Side-chain swaps in an antibody against a mechanosensitive channel protein

The target is a mechanosensitive ion channel family protein from Planctomycetota, possibly a single domain of it. The site spans strands, a helical surface and a proline-rich loop.

Target sequence: MKQEEIINLVQQKLDMHQPKDYRLDVEPRSVRQEQDWWFVGVKPSTAGIRRYSYYDVMAQVSREIEDQCGVNITLVPPPSGVRRKD

Starting antibody Fv: VH: QVQLVQSGAEVKKPGASVKVSCKASGYTFYSPFMHWVRQAPGQGLEWMGEIHRFFGGTNYNEKFNTRVTMTRDTSTSTVYMELSSLRSEDTAVYYCVLEMLGYYKPAFEYWGQGTTVTVSS VL: DIQLTQSPSFLSASVGDRVTITCSASTSDVYLEWYQQKPGKAPKLLIYTNSKLHSGVPSRFSGSGSGTEFTLTISSLQPEDFATYYCHQNYDTPFTFGQGTKLEIK

Structure prediction before any mutation:
């Protein structure tokens, strides 16, 4: 499965389980495949959303994709941002 | 079963640097952040910062401004924490800690055994 | 930064006693965890998300509270519960711990 297909699949499943007060979107720069395992970053649309507030949504989407498509996948928060020790 | 194994104890002089390693083993695919927490003798716990194990981004406690660097080697599942310009108050046990998403528990579930760093003249 | 203040800092109790430790947060709506630490060992997770019992933790441990006030309760104290207890918030960085409560068994 290609990276673009994974992104579209994850976003499709996220759209079925969106939170009430904000949206969750795939972060295209935070998508990585390691052998047969996909890691996909998921970011809230609104600033100030605690990364842990949407873990249950990511877990449900990950499980549905594994069960329905046979794809090894983990949805995670993306990195926090640029660090100062540049 | 997840295990975190840290490098051994270190004795350093003021002004030196220390680099502590933490190797994760077991099923860690649901654990995106490795954290570092330290504990000075007889004192409480202090969060130093975190590194994203899959994408490499870091977030440091401002208290350690410019002195801490966290890096990772994905090929060995190892994270490193380097603390520079050491002072006597940096004498502590340093823990790596893996938070577990799984099934998405945002708590410090897995702790390394700790690495004692002693900074003395 | 979110400050966590534990009370009491030190507690002595007998086997079989009910023990309550409190944690006050400087802001509301934090997500609170409780950890147990025995001498010479790393902390061990007891409670996460205010009141959820971590797998393998004895049912005599319970967490409660919301807003700014949280409690850890041990319903019937056992000899192996001698330890220092820490509250911890993972709501906002820097993540912070309470100063600890040292529990001694008489």
């Amino acid at each position: 499965m290609k990276q673009e297909e994974i992104i579209n699949l994850v976003q499709q499943k996220l759209d079925m389980h969106q939170p009430k007060d904000y949206r969750l979107d795939v972060e295209p720069r935070s998508v990585r495949q390691e052998q047969d395992w996909w890691f996909v970053g998921v970011k809230p649309s609104t600033a100030g959303i605690r990364r842990y507030s949407y873990y249950d949504v990511m877990a449900q989407v990950s499980r549905e994709i594994e069960d329905q498509c046979g794809v090894n996948i983990t949805l995670v928060p993306p990195p926090s941002g640029v660090r100062r020790k540049d | 079963q997840v295990q975190l194994v840290q490098s051994g104890a270190e004795v350093k002089k003021p002004g030196a640097s220390v680099k502590v390693s933490c190797k994760a083993s077991g099923y860690t695919f649901y654990s995106p952040f490795m954290h570092w927490v330290r504990q000075a003798p007889g004192q409480g716990l202090e969060w130093m910062g975190e590194i994203h194990r899959f994408f490499g981004g870091t977030n440091y406690n401002e208290k350690f401004n410019t002195r801490v660097t966290m890096t990772r080697d994905t090929s060995t599942s190892t994270v490193y924490m380097e603390l520079s310009s050491l002072r006597s108050e940096d004498t502590a046990v340093y823990y790596c800690v893996l938070e577990m998403l799984g099934y998405y528990k945002p708590a410090f579930e897995y702790w390394g055994q700790g690495t004692t760093v002693t900074v003395s003249s | 930064d979110i400050q966590l203040t534990q009370s009491p800092s030190f507690l002595s109790a007998s086997v079989g006693d009910r023990v309550t430790i409190t944690c006050s947060a400087s802001t509301s709506d934090v997500y609170l965890e409780w950890y147990q630490q025995k001498p010479g060992k790393a902390p061990k997770l007891l409670i996460y998300t205010n009141s959820k019992l971590h797998s393998g933790v004895p049912s005599r441990f319970s967490g409660s509270g919301s807003g700014t006030e949280f409690t850890l309760t041990i319903s019937s104290l056992q000899p192996e519960d001698f330890a220092t207890y820490y509250c911890h918030q993972n709501y906002d960085t820097p993540f912070t711990f309470g100063q600890g409560t040292k529990l001694e068994i008489k």

Antibody residues carry H: for the heavy chain or L: for the light, numbered sequentially along each chain; unprefixed residues are the target's. Every structure and outcome here is computed, and none has been confirmed by experiment. Each variant builds on the running best, initially the starting design.

What does H:p.Pro106Ile do in CDR-H3?

Result: A predicted gain, and the variant becomes the running best. Proline lies against Tyr52 and Tyr55, whereas isoleucine meets Arg51 and Tyr52. The antibody shifts, bringing H:Leu101 against that same pair, so a freer loop backbone may contribute.

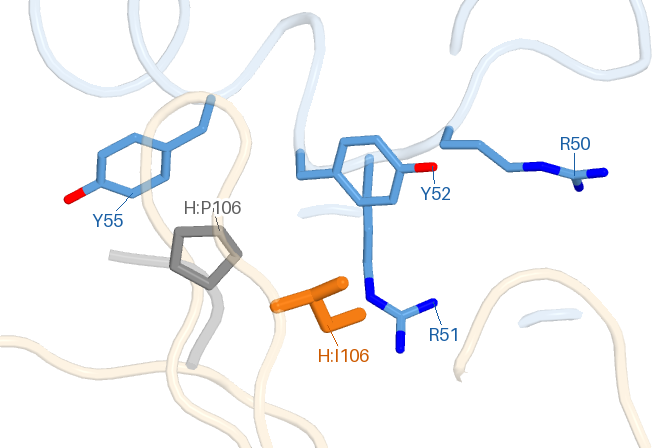
H:p.Pro106Ile, old side chain gray and new orange, with the target's Arg51, Tyr52 and Tyr55 in blue. Only one of the repeated predictions is pictured each time, with dashes for its possible hydrogen bonds; the discussion ignores those that don't recur across predictions.

How does H:p.Phe54Val fare in CDR-H2?

Result: The calculation strongly disfavors it. In a shifted pose, valine keeps Phe39 and makes a backbone hydrogen bond to Arg32, but loses Val76. The larger ring probably bridges these hydrophobic strand residues better.

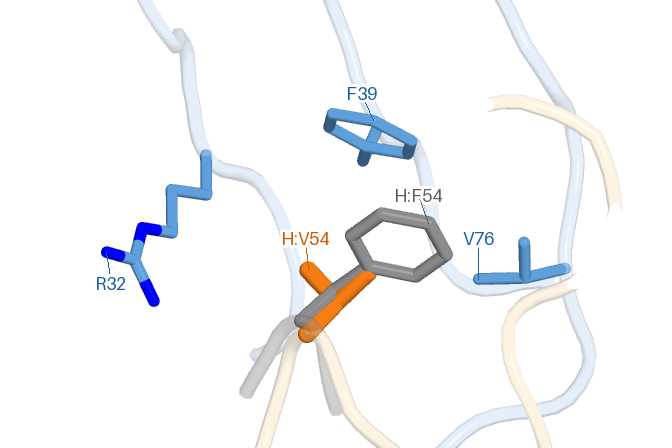
H:p.Phe54Val with Arg32, Phe39 and Val76.

What follows from H:p.Phe33Gln in CDR-H1?

Result: A large predicted loss. Phenylalanine rests against Arg51, Pro77 and Pro79, plausible partners for an aromatic face. With glutamine, the antibody cannot be placed reliably.

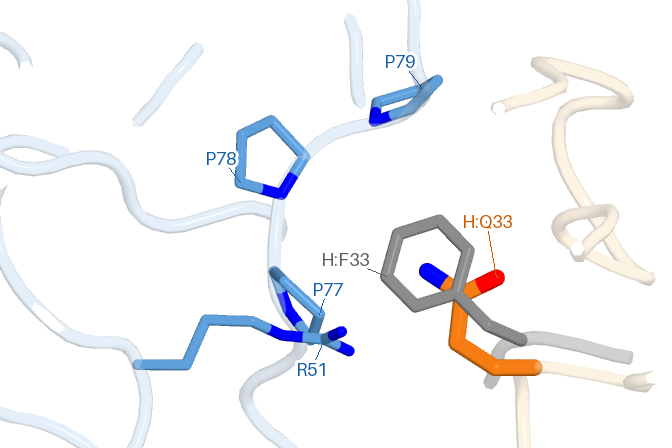
H:p.Phe33Gln with Arg51, Pro77 and Pro79.

What about adding a charge to CDR-H2 with H:p.Asn59Asp?

Result: This is heavily disfavored. Asparagine sits against Ser80, while aspartate only grazes it as the pose moves. A neutral amide may suit this spot better.

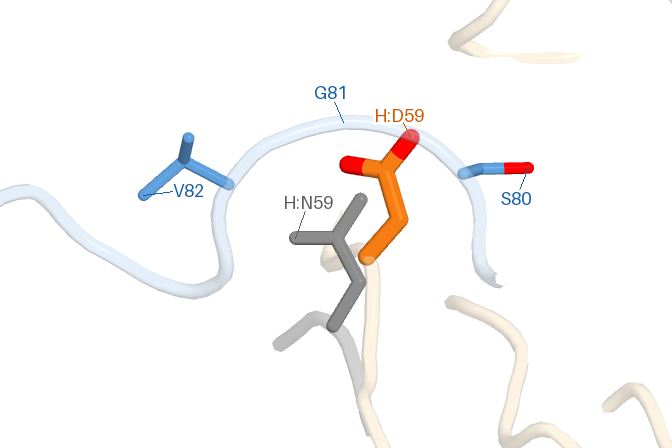
H:p.Asn59Asp beside Ser80 and Gly81.

How does H:p.Phe55Tyr/L:p.Asn90Phe, spanning CDR-H2 and CDR-L3, compare?

Result: The pair brings a large predicted loss. Tyrosine hydrogen-bonds to the Ser30 backbone and reaches Val76, but gives up Val31, Arg32 and Phe39. L:Phe90 meets Tyr52, where asparagine has no consistent partner. Their effects cannot be separated here.

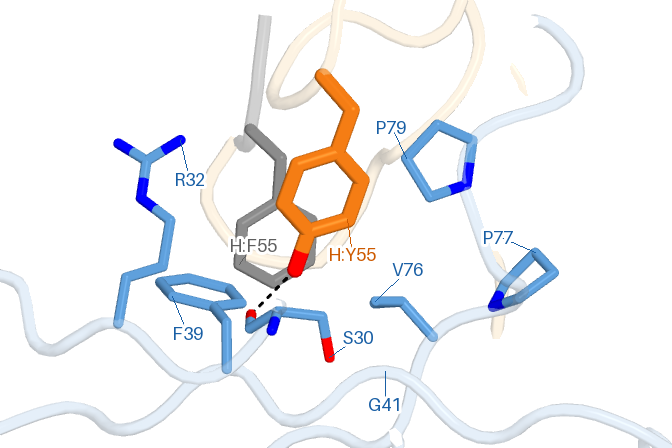
H:p.Phe55Tyr with Ser30, Arg32, Phe39 and Val76.

What if H:p.Glu99Gln removes a charge from CDR-H3?

Result: The predicted loss is large. Glutamate's salt bridge to Arg51 gives way to a hydrogen bond and packing with Tyr52. Since the side chains are similar in size, the charge probably matters.

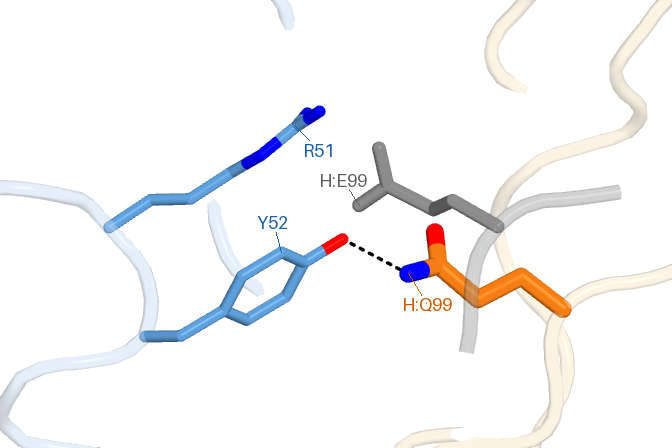
H:p.Glu99Gln with Arg51 and Tyr52.

Does H:p.Tyr103Val, in the same loop, make a difference?

Result: It is disfavored by the calculation. Valine keeps tyrosine's contact with Asp56 and adds Tyr55, but H:Pro32 and H:Phe33 leave Pro77. The cost may therefore arise away from the swap.

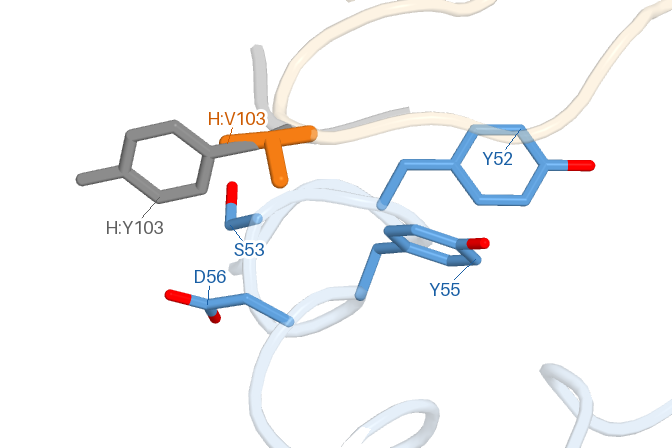
H:p.Tyr103Val near Tyr55 and Asp56.

What comes of H:p.Phe29Lys/H:p.Phe55Tyr, across CDR-H1 and CDR-H2?

Result: A large predicted loss. Lysine reaches Trp37 and Phe39, where H:Phe29 has no stable contact. Tyrosine bonds to the Gly41 backbone but again leaves Val31, Arg32 and Phe39, making it a suspect, though not an isolated one.

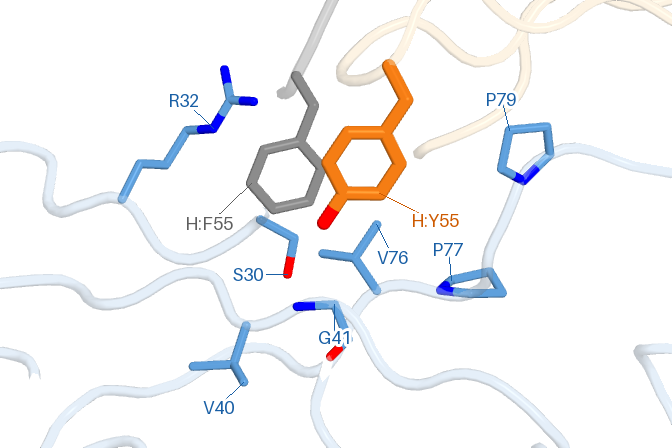
H:p.Phe55Tyr with Ser30, Arg32, Gly41 and Val76.

What happens when H:p.Tyr104Gly removes a CDR-H3 side chain?

Result: The calculation disfavors it. Tyrosine leans on Tyr52 and Ser53 and shares a backbone hydrogen bond with Tyr52; glycine merely brushes Asp56. Lost packing and a looser loop are both plausible causes.

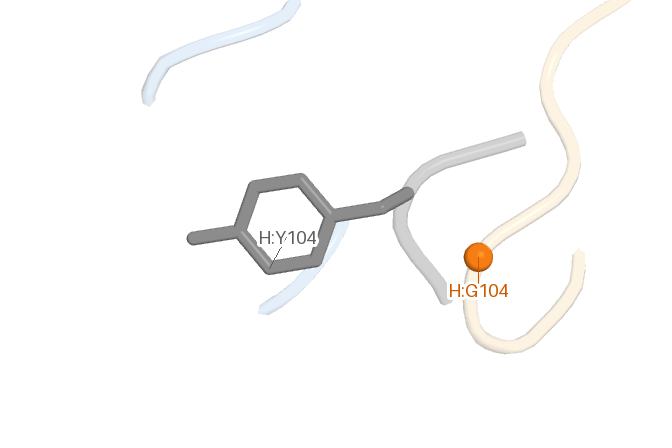
H:p.Tyr104Gly, with the old binder superposed on the new pose.

And when H:p.Gly57Val adds one to CDR-H2?

Result: A large loss is predicted. Glycine just skims Pro79, and the valine variant has no dependable pose. The loop may need glycine's small size or unusual backbone angles.

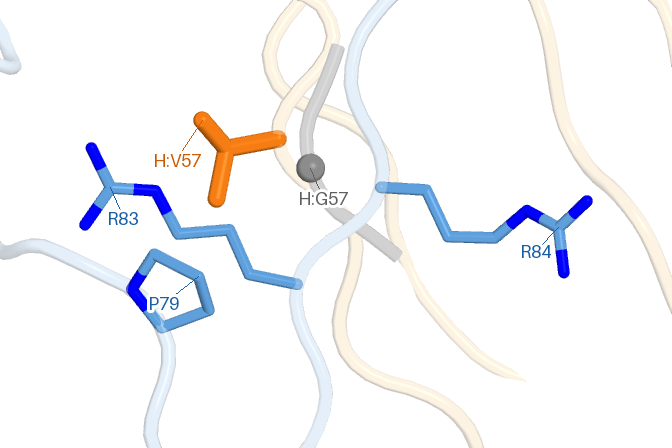
H:p.Gly57Val with Pro79, Arg83 and Arg84.

How does the CDR-H2 charge reversal H:p.Glu50Lys fare?

Result: It is strongly disfavored. Glutamate makes only marginal contact with Arg51 and Ser80, yet lysine leaves the complex without a trustworthy arrangement. Repulsion from Arg51 is a likely reason.

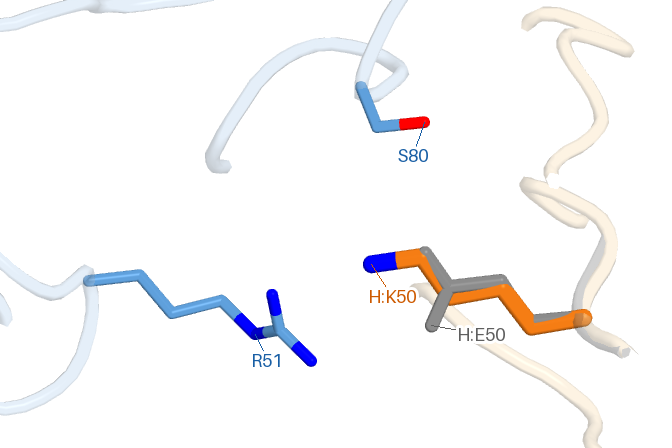
H:p.Glu50Lys overlaid on the earlier pose, with Arg51 and Ser80.

What does shortening a CDR-H3 side chain with H:p.Leu101Ala do?

Result: It causes a large predicted loss. Leucine touches Arg51, Tyr52, Tyr55 and Pro77, while alanine retains only Tyr55, presumably leaving a gap between the target's helix and loop.

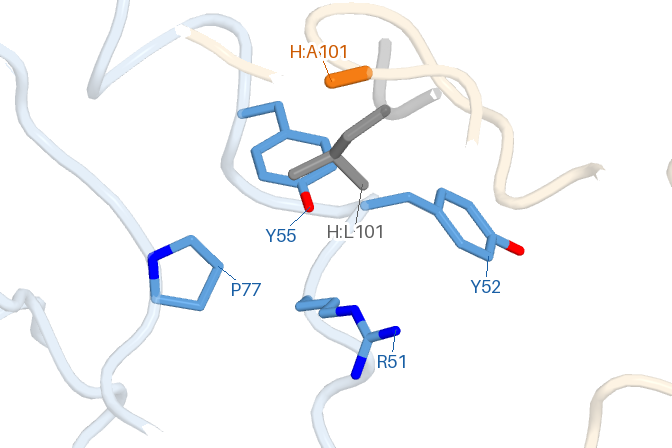
H:p.Leu101Ala with Arg51, Tyr52, Tyr55 and Pro77.

What about H:p.Leu101Trp/L:p.Tyr31Ile, which enlarges that side chain and alters CDR-L1?

Result: The calculation strongly disfavors the pair. Tryptophan keeps Tyr55 and Pro77 and trades Arg51 and Tyr52 for Met58; L:Ile31 touches Tyr52 as tyrosine does. Other contacts with the target's prolines disappear, perhaps through crowding, but neither swap can be blamed alone.

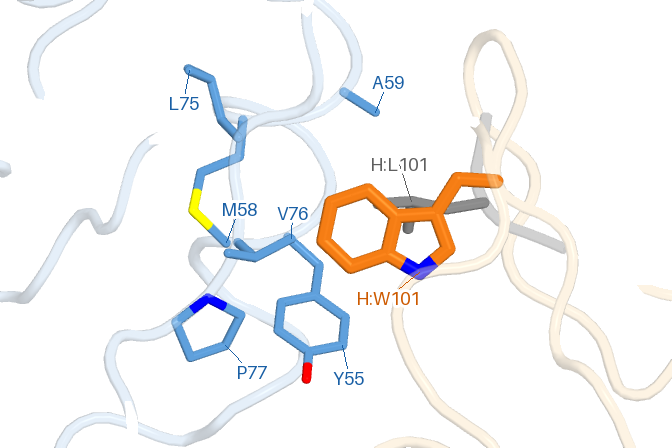
H:p.Leu101Trp with Tyr55, Met58 and Pro77, the old binder superposed on the new pose.

How does H:p.Gly57Arg/L:p.Tyr91Gln, in CDR-H2 and CDR-L3, turn out?

Result: A large predicted loss. Beforehand, glycine lies near Pro79 and L:Tyr91 packs and hydrogen-bonds with Arg50; afterward, no reliable pose emerges. This echoes the earlier replacement of H:Gly57, although either swap could be responsible.

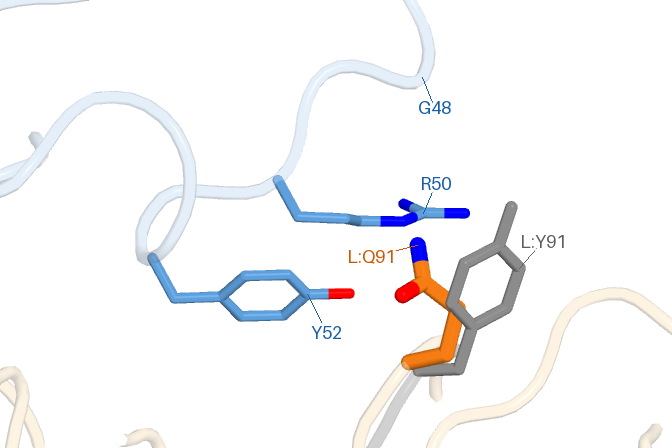
L:p.Tyr91Gln overlaid on the earlier pose, with Arg50 and Tyr52.

What is the effect of H:p.His52Ile in CDR-H2?

Result: The calculation favors it, and it joins the running best. Isoleucine gives up histidine's hydrogen bond to the Pro77 backbone, keeps Pro78 and Pro79, and adds Val76. This nonpolar stretch seems to suit an aliphatic partner. The pose also shifts, bringing H:Tyr27 and H:Tyr30 onto Trp37.

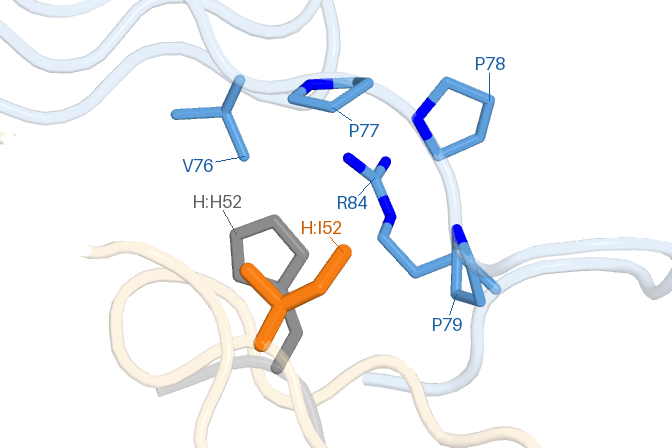
H:p.His52Ile with Val76, Pro77, Pro78 and Pro79.

How does H:p.Phe29Lys/H:p.Phe55Tyr behave on this background?

Result: A predicted loss. H:Phe29 now touches Trp37 and Phe39 and makes a backbone hydrogen bond to the target's Thr74; lysine keeps only Trp37. Tyrosine bonds to the Ser30 and Phe39 backbones but sheds packing with Val31, Phe39 and Val40. The new bonds apparently fail to compensate.

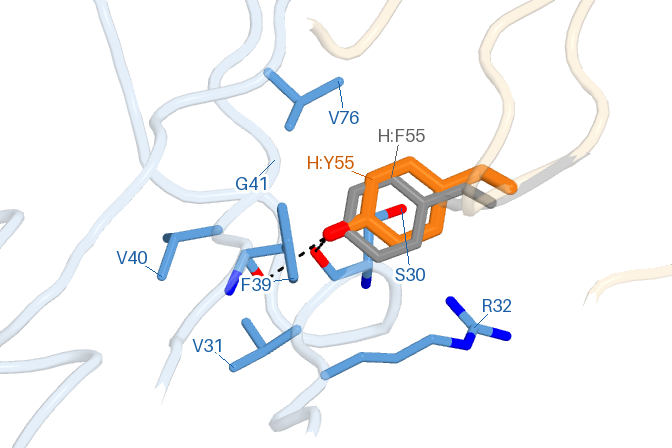
H:p.Phe55Tyr with Ser30, Val31, Phe39 and Val40.

What does H:p.Phe55Tyr do alone?

Result: The predicted loss is large. Tyrosine gains Arg32 but loses Val31, Phe39 and Val40, while framework H:Thr74 lets go of Arg32. The hydroxyl probably prevents the ring from settling against the strands. The preceding pair loses less, suggesting that H:Lys29 softens the cost, though the contacts do not clearly show how.

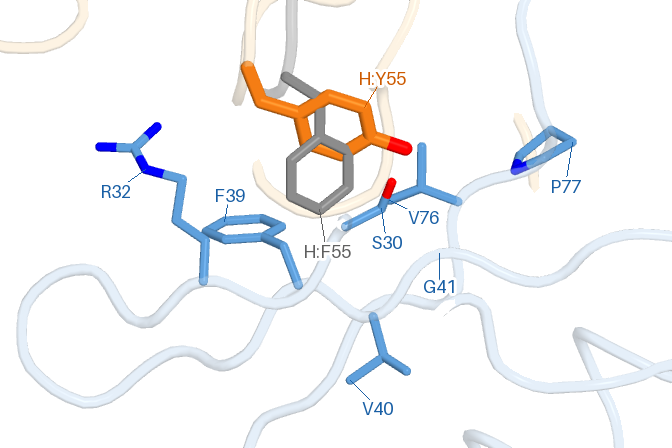
H:p.Phe55Tyr with Arg32, Phe39, Val40 and Val76.

What does L:p.Asn90Phe/L:p.Thr93Asp do within CDR-L3?

Result: It gives a predicted gain, and both swaps enter the running best. Phenylalanine keeps asparagine's packing with Tyr52 without its hydrogen bond. Aspartate settles against Ser80, which threonine hardly reaches, and bonds to the Gly81 backbone. H:Glu99 and L:Phe95 also gain contact with Tyr52. Aromatic packing, the polar contact or both may account for the gain.

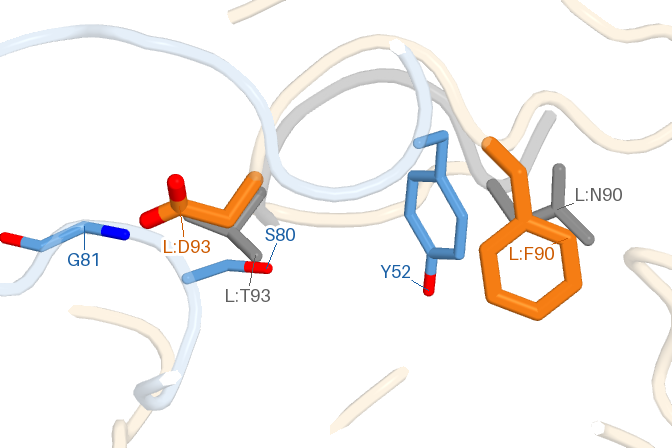
L:p.Asn90Phe/L:p.Thr93Asp with Tyr52, Ser80 and Gly81.

The overall best design carries H:p.His52Ile/H:p.Pro106Ile/L:p.Asn90Phe/L:p.Thr93Asp. It shows a large predicted gain over the start, and its interface is modelled with confidence.

Final sequence: VH: QVQLVQSGAEVKKPGASVKVSCKASGYTFYSPFMHWVRQAPGQGLEWMGEIIRFFGGTNYNEKFNTRVTMTRDTSTSTVYMELSSLRSEDTAVYYCVLEMLGYYKIAFEYWGQGTTVTVSS VL: DIQLTQSPSFLSASVGDRVTITCSASTSDVYLEWYQQKPGKAPKLLIYTNSKLHSGVPSRFSGSGSGTEFTLTISSLQPEDFATYYCHQFYDDPFTFGQGTKLEIK

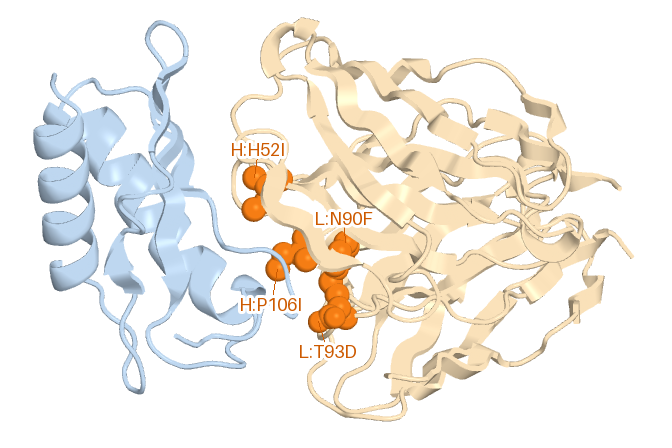
The final complex, with the target pale blue, the binder pale orange and the changed side chains as orange spheres.

So what does this target want from a binder? Over its strands and prolines, the predictions favor hydrophobic side chains: phenylalanines at H:54 and H:55 against Phe39, isoleucine at H:52 against Val76, Pro78 and Pro79, and phenylalanine at H:33 between Arg51 and the prolines. CDR-H1 aromatics cover Trp37.

Along the helix, they favor leucine at H:101, isoleucine at H:106 and tyrosines at H:103 and H:104, with glutamates at H:50 and H:99 pairing with Arg51. L:Tyr91 and L:Asp92 engage Arg50 in the final model. A neutral amide is preferred at H:59 near Ser80, while L:Phe90 and L:Asp93 are favored as a pair.

The predictions argue against a hydroxyl at H:55, replacing glycine at H:57, shrinking H:Phe54 or H:Leu101, and removing or reversing the negative charges beside Arg51. A new hydrogen bond is best judged together with the packing it displaces.